This site on a phage tail assembly protein from Novosphingobium posed a problem of mixed chemistry. Methionines, leucines and isoleucines offered nonpolar surface, but they lay among acidic side chains and stretches rich in glycine and alanine, where a binder would meet little more than backbone.

Target sequence: MSRIFATHSLKYPLVRETRDAEGNEREEELKPAGFSVILRRPRGKDMRIMDRFEGQEIGGSIALIARISNLTEEETELLDAEDLGELGNVLGGSAAAGRGIGLTA

Starting minibinder, 70 residues: MSKARLRKVKKKIKRQPALFGAIAFWVFLPAFREDGFEEARRIYFNLKKEHKAFMKRRARREGGLDDENN

Here is the predicted structure of the unmutated complex.
């Protein structure tokens, strides 16, 4: 049984720039706009990353989302700022509403 | 959570308002560990309230260009 903690539909396509053997930059769409990012409930093990990202709020959010979502770490790092912010809103709103996020008790 | 740290966070949010959610969430976590759930919740909602007011003022300023003017 998959437990969906929250979802977010991407506002912008998730794209990656690559460099071919000739040095030309290419853009590859990894996920389309409208793609459903699914976040599972974080566990205490997932939250260990807090020790690595103290004071690094954006990096910590990226690392957590990569661990608990259906995106890879690379894809999470490539999110548009508005989409990253909204994923953060979903997590923060859930946590502040009292839905557990894998912290003590 | 220290006042200096919270002040720094508020500045980060104003510089990158689209990232409010990512920043505020990562403030909630250490506040929870340091001060407990109720204080973390209070901090988070205070940041959210201030951010909403900030974005409303910013939108009105930009929307003032849409207001007719004499």
């Amino acid at each position: 049984m998959s437990r969906i903690f929250a979802t977010h539909s991407l506002k912008y396509p998730l794209v990656r720039e690559t460099r071919d053997a000739e040095g030309n930059e290419r853009e590859e769409e990894l996920k389309p706009a409208g793609f459903s990012v699914i976040l599972r409930r974080p566990r205490g093990k997932d939250m260990r990353i807090m020790d690595r990202f103290e004071g690094q709020e954006i990096g910590g959010s990226i690392a957590l989302i990569a661990r608990i979502s259906n995106l890879t770490e690379e894809e999470t790092e490539l999110l548009d700022a508005e989409d990253l912010g909204e994923l953060g809103n979903v997590l923060g709103g859930s946590a502040a509403a009292g839905r557990g996020i894998g912290l003590t008790a | 959570m220290s006042k200096a740290r919270l002040r720094k966070v508020k500045k980060k949010i104003k510089r990158q308002p689209a990232l409010f959610g990512a920043i505020a969430f990562w403030v909630f976590l250490p506040a929870f560990r340091e001060d407990g759930f109720e204080e973390a919740r209070r901090i988070y909602f205070n940041l959210k309230k201030e951010h909403k007011a900030f974005m409303k003022r910013r939108a009105r300023r930009e929307g003032g260009l849409d207001d007719e003017n004499n």

All structures and binding effects described here were predicted by a model, and none is an experimental finding.

The binder's second helix supplied much of the starting interface, with Phe25, Trp26, Phe28, Leu29 and Phe32 against the target. Its first helix reached the target's Glu57, and its third lay over the target's Ala96. Each variant carried one mutation and was compared with the baseline, the best design up to that point, which at first was the starting sequence.

With phenylalanine in place of Ala22, in the binder's second helix, computed binding went down sharply. The alanine had hydrogen-bonded through its backbone to the target's Ser61, and the variant had no reliable docked position. A backbone bond requires a close approach, which probably left too little room for a ring.

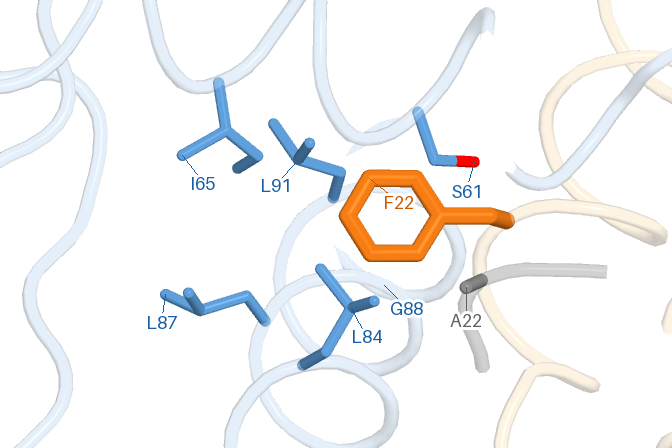
Phenylalanine in place of Ala22 near the target's Ser61, Leu84 and Gly88, with the old side chain in gray, the new one in orange and target residues in blue. Each close-up shows one of several predicted models, with close polar atoms joined by dashes; the discussion ignores those that don't recur across predictions.

Glutamate in place of Leu19, in the loop before the second helix, came out far behind in the prediction. The leucine had rested against the target's Ile58, Ala81 and Leu84, and without it the model could not place the binder with confidence. Burying a carboxylate on that nonpolar patch would likely cost hydration and return little.

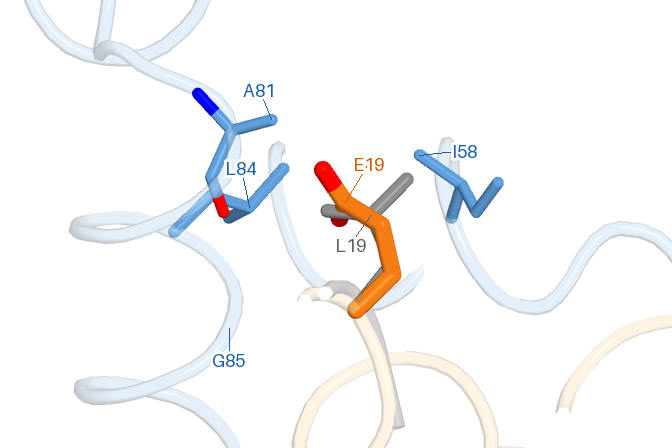
Glutamate in place of Leu19, overlaid on the baseline pose beside the target's Ile58, Ala81 and Leu84.

The variant with alanine in place of Lys12, in the first helix, was expected to be a much weaker binder. The lysine had formed a salt bridge with the target's Glu57 and a hydrogen bond to the backbone of its Gly55. A methyl group can do neither, which may explain why the docking became uncertain.

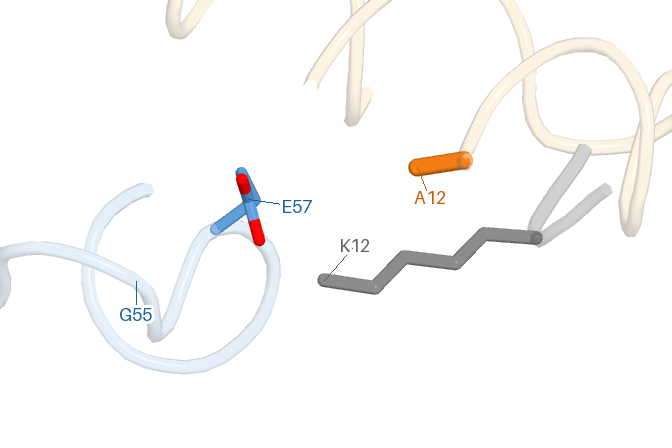
Alanine in place of Lys12, with the target's Gly55 and Glu57.

Asparagine in place of Phe25, in the second helix, was expected to reduce affinity greatly. The ring had covered the target's Leu64, Leu91 and Gly92. No dependable complex emerged for the variant, presumably because a short polar amide could neither fill that space nor suit the leucines.

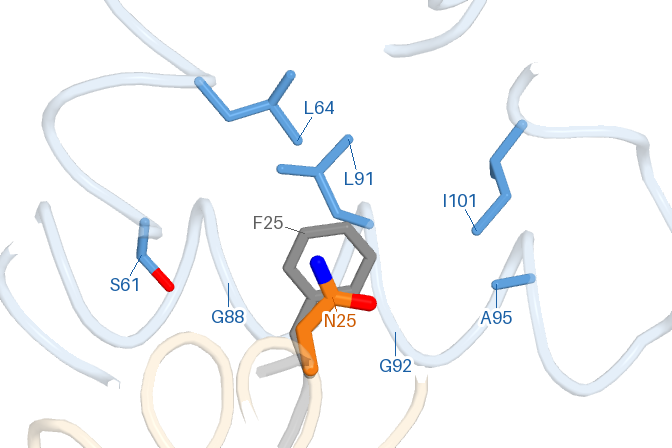
Asparagine in place of Phe25, overlaid on the baseline pose near the target's Leu64, Leu91 and Gly92.

Farther along that helix, tryptophan in place of Arg33 made the design less likely to bind, by the model. Arginine had done two jobs, lying against the target's Met50 and pairing its charge with Asp51. An indole might suit methionine but cannot form a salt bridge, and the variant's placement was left in doubt.

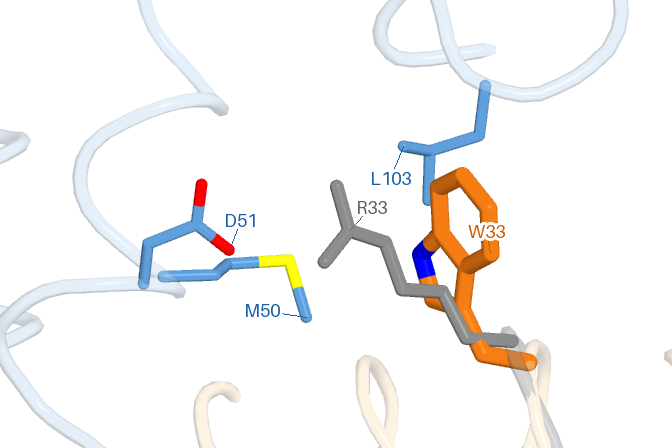
Tryptophan in place of Arg33, with the target's Met50, Asp51 and Leu103.

Phenylalanine in place of the loop residue Leu19 came out behind in the prediction, though by less than glutamate had. The model again found no convincing arrangement. Nonpolar character alone was apparently insufficient: the target's Ile58, Ala81 and Leu84 seemed to fit a branched leucine better than a larger, flat ring.

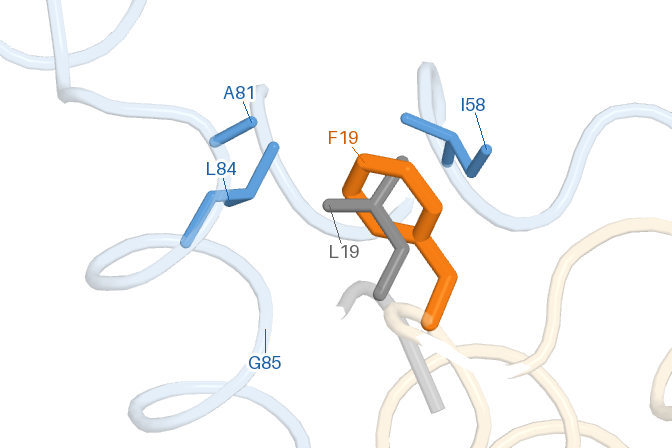
Phenylalanine in place of Leu19, with the target's Ile58, Ala81 and Leu84.

Computed binding fell steeply with alanine in place of Ile23, in the second helix. The isoleucine had leaned on the target's Glu57 and Ile58. Alanine was probably too short to cover them, and the variant did not settle into a trustworthy pose.

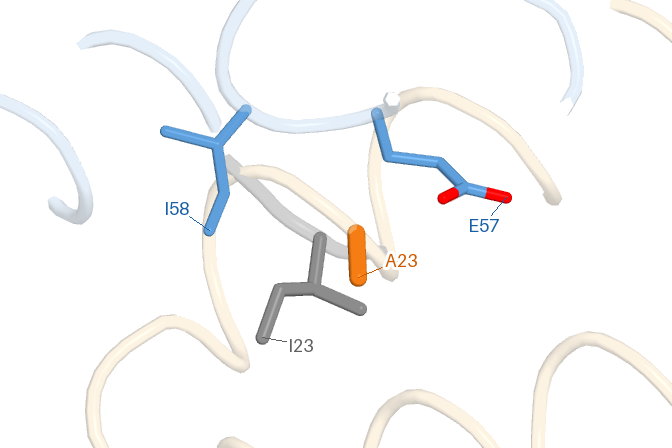
Alanine in place of Ile23, with the target's Glu57 and Ile58.

Phenylalanine in place of Arg41, in the third helix, left the design far less likely to bind, by the model. The arginine had only grazed the target's Ala96, so lost contacts did not explain why the whole complex became uncertain. An effect on the binder's own fold or charge was possible.

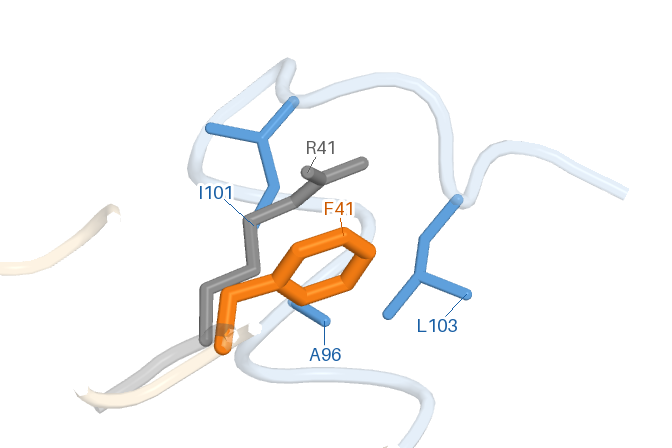
Phenylalanine in place of Arg41, with the target's Ala96, Ile101 and Leu103.

Histidine in place of Gly21, early in the second helix, was expected to give a much weaker binder. The glycine had skimmed the target's Gly85, Gly88 and Asn89, and the variant could not be docked reliably. Where glycines face each other, helices can approach very closely, so an added side chain may have held them apart.

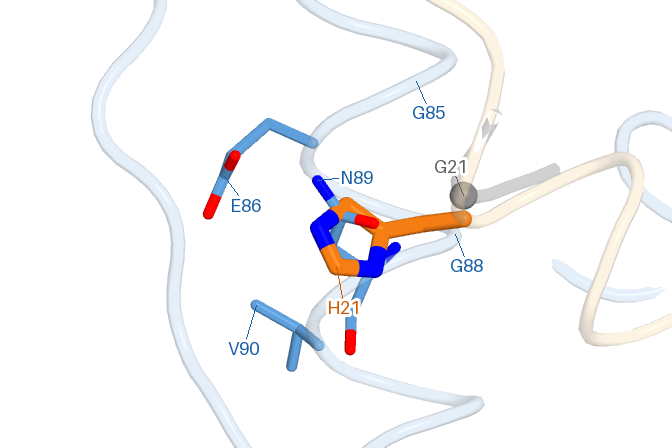
Histidine in place of Gly21, overlaid on the baseline pose near the target's Gly85, Gly88 and Asn89.

Proline in place of Ala18, in the binder's loop, sent computed binding far down. The alanine had made only glancing contact with the target's Ala81, Glu82 and Gly85, too little to account for the loss of a credible pose. Proline restricts the backbone and may have reshaped the loop that presented Leu19.

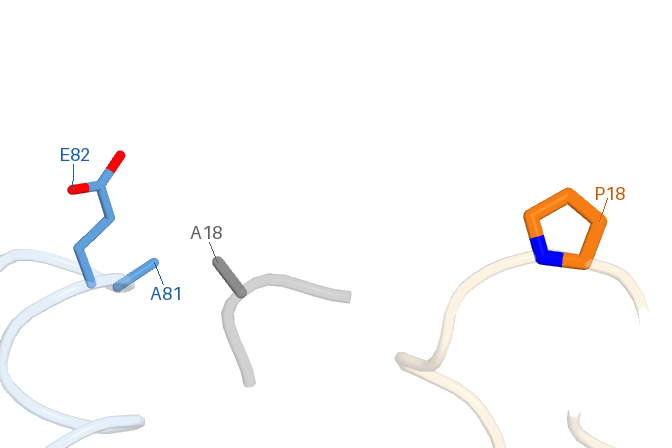
Proline in place of Ala18, overlaid on the baseline pose beside the target's Ala81 and Glu82.

A large drop in affinity was predicted for lysine in place of Trp26, in the middle of the second helix. The tryptophan had nestled among the target's Ile49, Met50, Phe53, Glu57, Gly60, Ser61 and Leu64, with a hydrogen bond to the Phe53 backbone. The variant had no well-defined binding mode, suggesting that a thin, charged chain could not stand in for an aromatic ring in this largely nonpolar pocket.

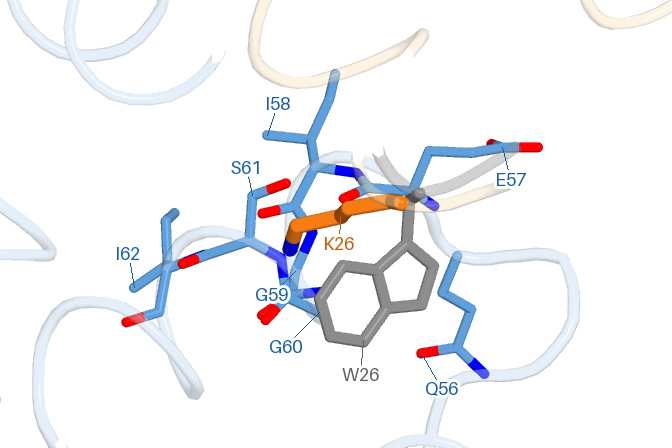
Lysine in place of Trp26, overlaid on the baseline pose near the target's Glu57, Gly60 and Ser61.

Serine in place of Leu19 also came out far behind in the prediction. Small and polar, it probably left the target's Ile58, Ala81 and Leu84 uncovered, and its complex was unresolved. Together with glutamate and phenylalanine, it pointed to a loop position that needed both nonpolar character and roughly the shape of leucine.

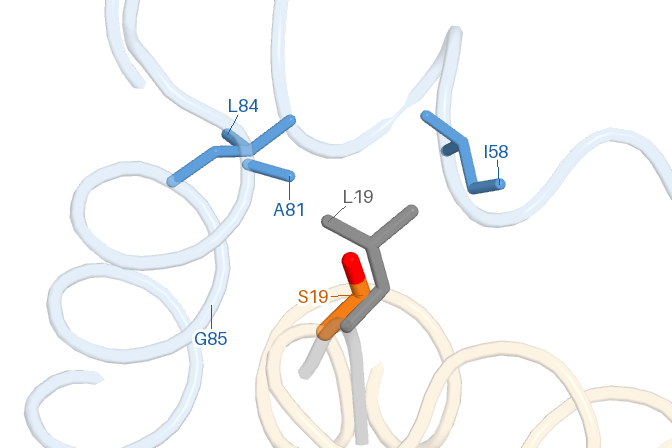
Serine in place of Leu19, overlaid on the baseline pose beside the target's Ile58, Ala81 and Leu84.

With serine in place of Gly21, the design was much less likely to bind, by the model. As with histidine, no secure placement was found. Even a small side chain seemed too much opposite the target's Gly85, Gly88 and Asn89, although the binder might also have needed glycine's backbone freedom there.

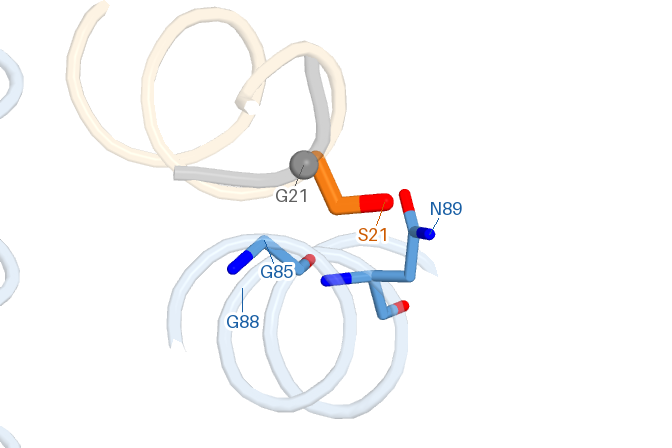
Serine in place of Gly21, overlaid on the baseline pose near the target's Gly85, Gly88 and Asn89.

Phenylalanine in place of Trp26 left computed binding about the same. The smaller ring still met the target's Met50, Phe53, Glu57, Gly60 and Ser61, but gave up Ile49, Leu64 and the backbone hydrogen bond. Elsewhere, the binder's Phe25 gained the target's Gly88, while its Phe37 slipped off Ala96. Set beside lysine, this suggested that the ring mattered more than the hydrogen bond. The baseline kept tryptophan.

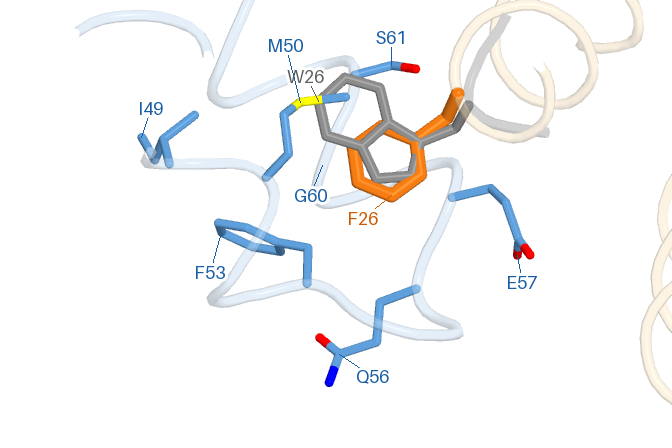
Phenylalanine in place of Trp26, with the target's Ile49, Met50, Phe53, Glu57, Gly60 and Ser61.

Tyrosine in place of Arg5, in the first helix, came out ahead in the prediction. The arginine had merely brushed the target's Glu54 and Gly55, whereas tyrosine lay against Gly55 and hydrogen-bonded to Glu57. A flat ring suits the exposed backbone of a glycine, and its hydroxyl can donate to a carboxylate, which plausibly anchored this helix better. The variant became the baseline.

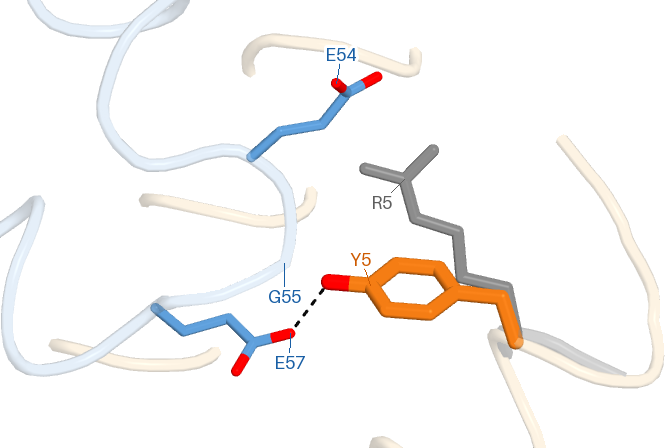
Tyrosine in place of Arg5, with the target's Glu54, Gly55 and Glu57.

On that background, isoleucine in place of Ala22 was expected to reduce affinity. It touched the target's Glu57, Ser61, Leu84 and Gly88, but the backbone bond to Ser61 disappeared. The binder's Gly21 gained a backbone bond to the target's Asn89, and its Phe25 reached Met47 and Met50. Meanwhile the binder lost the hydrogen bonds from Tyr5 to Glu57 and from Lys12 to Gly55, along with the contact of Ala18 with Ala81. The extra bulk appeared to have shifted the binder at the expense of its existing anchors.

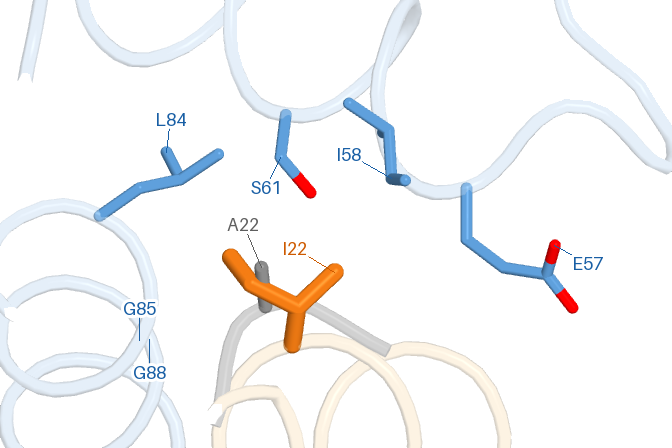
Isoleucine in place of Ala22, with the target's Glu57, Ser61, Leu84 and Gly88.

Tyrosine in place of Ile23 was expected to make a stronger binder. It lay against the target's Glu57 and Ile58, just as isoleucine had, so the contacts alone did not explain the gain. A broader side chain may have covered them more fully, consistent with the predicted loss for alanine. The mutation joined Tyr5 in the baseline.

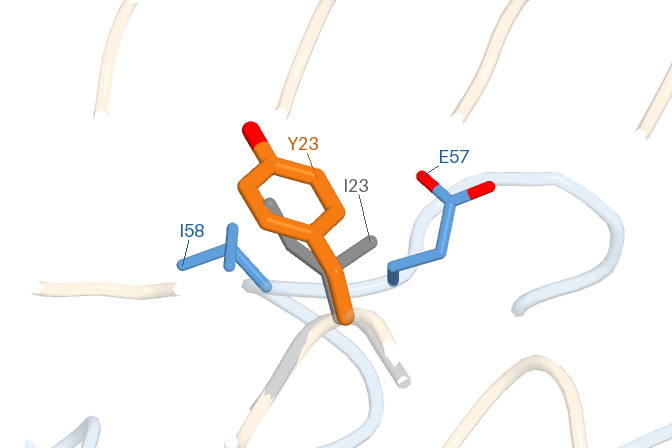
Tyrosine in place of Ile23, with the target's Glu57 and Ile58.

With valine in place of Pro30, within the second helix, computed binding went up substantially. Both residues scarcely reached the target's Met50, and the contact changes lay elsewhere. The binder's Val9 now met the target's Glu57 and its Phe32 met Ile101, while its Trp26 lost Leu64 and the hydrogen bond to Phe53. Proline lacks the amide hydrogen that a helix uses for backbone bonding, so replacing it may have regularized the main binding helix. Val30 was carried into the baseline.

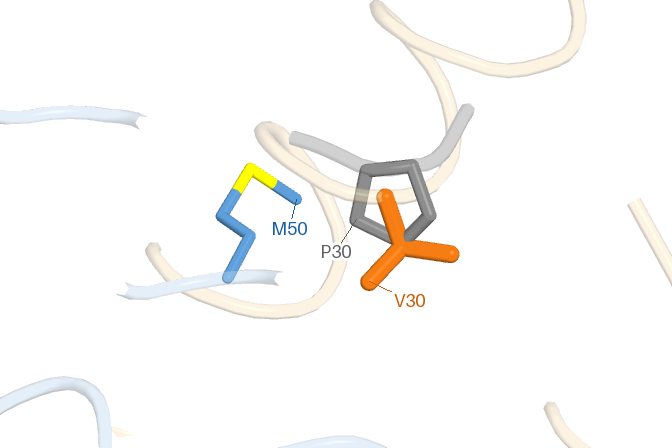
Valine in place of Pro30, with the target's Met50.

Glutamine in place of Ala22 came out behind that baseline in the prediction. It hydrogen-bonded to the target's Ser61 and the backbone of Leu84, and pressed against both residues and Gly88. The binder's Val30 also settled onto Met50, but its Val9, Ala18 and Phe25 lost touch with the target's Glu57, Ala81 and Gly88, respectively. As with phenylalanine and isoleucine, size was the likely difficulty, and new local bonds did not compensate. Alanine stayed.

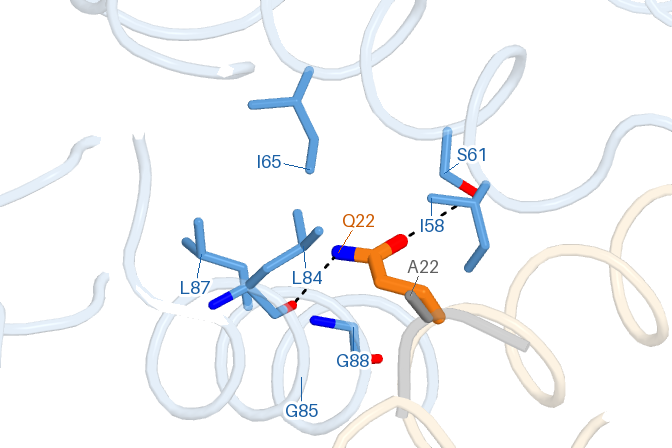
Glutamine in place of Ala22, with the target's Ser61, Leu84 and Gly88.

The best design overall combined tyrosine in place of Arg5, tyrosine in place of Ile23 and valine in place of Pro30. It came out far ahead of the starting design in the prediction, and its interface was modelled with confidence.

Final sequence: MSKAYLRKVKKKIKRQPALFGAYAFWVFLVAFREDGFEEARRIYFNLKKEHKAFMKRRARREGGLDDENN

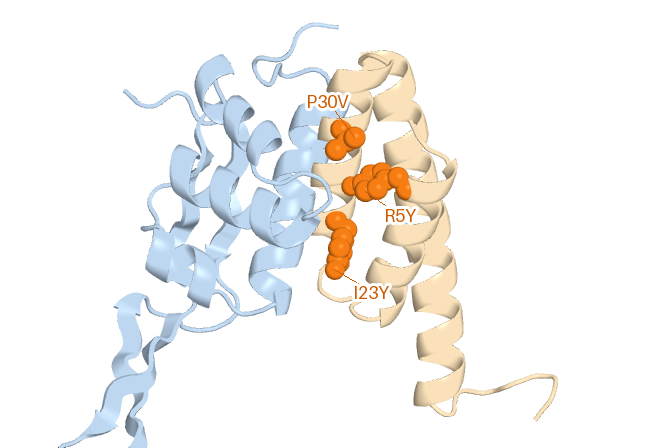
The whole final complex, with the target in pale blue, the binder in pale orange and the side chains that differ from the start as orange spheres.

For this target, the predictions favored a nonpolar core carried by the binder's second helix and the loop before it. That meant leucine at 19 against the target's Ile58, Ala81 and Leu84, phenylalanine at 25 over Leu64 and Leu91, an aromatic ring at 26 beside Met50 and Phe53, and a broad side chain such as tyrosine at 23 over Glu57 and Ile58. Around this core they favored partners for the target's acids, with the binder's Tyr5 and Lys12 at Glu57 and its Arg33 at Asp51. The binder's Phe28, Leu29, Phe32, Phe37, Tyr44 and Phe45 also contacted the target but were never varied.

The predictions preferred glycine at binder position 21 and alanine at 22, where room appeared scarce, and valine over proline at 30. They argued against the polar or charged replacements tried at 19, 25 and 26, against shrinking 12 or 23 to alanine, against proline at 18, and against the aromatic rings tried at 19, 33 and 41.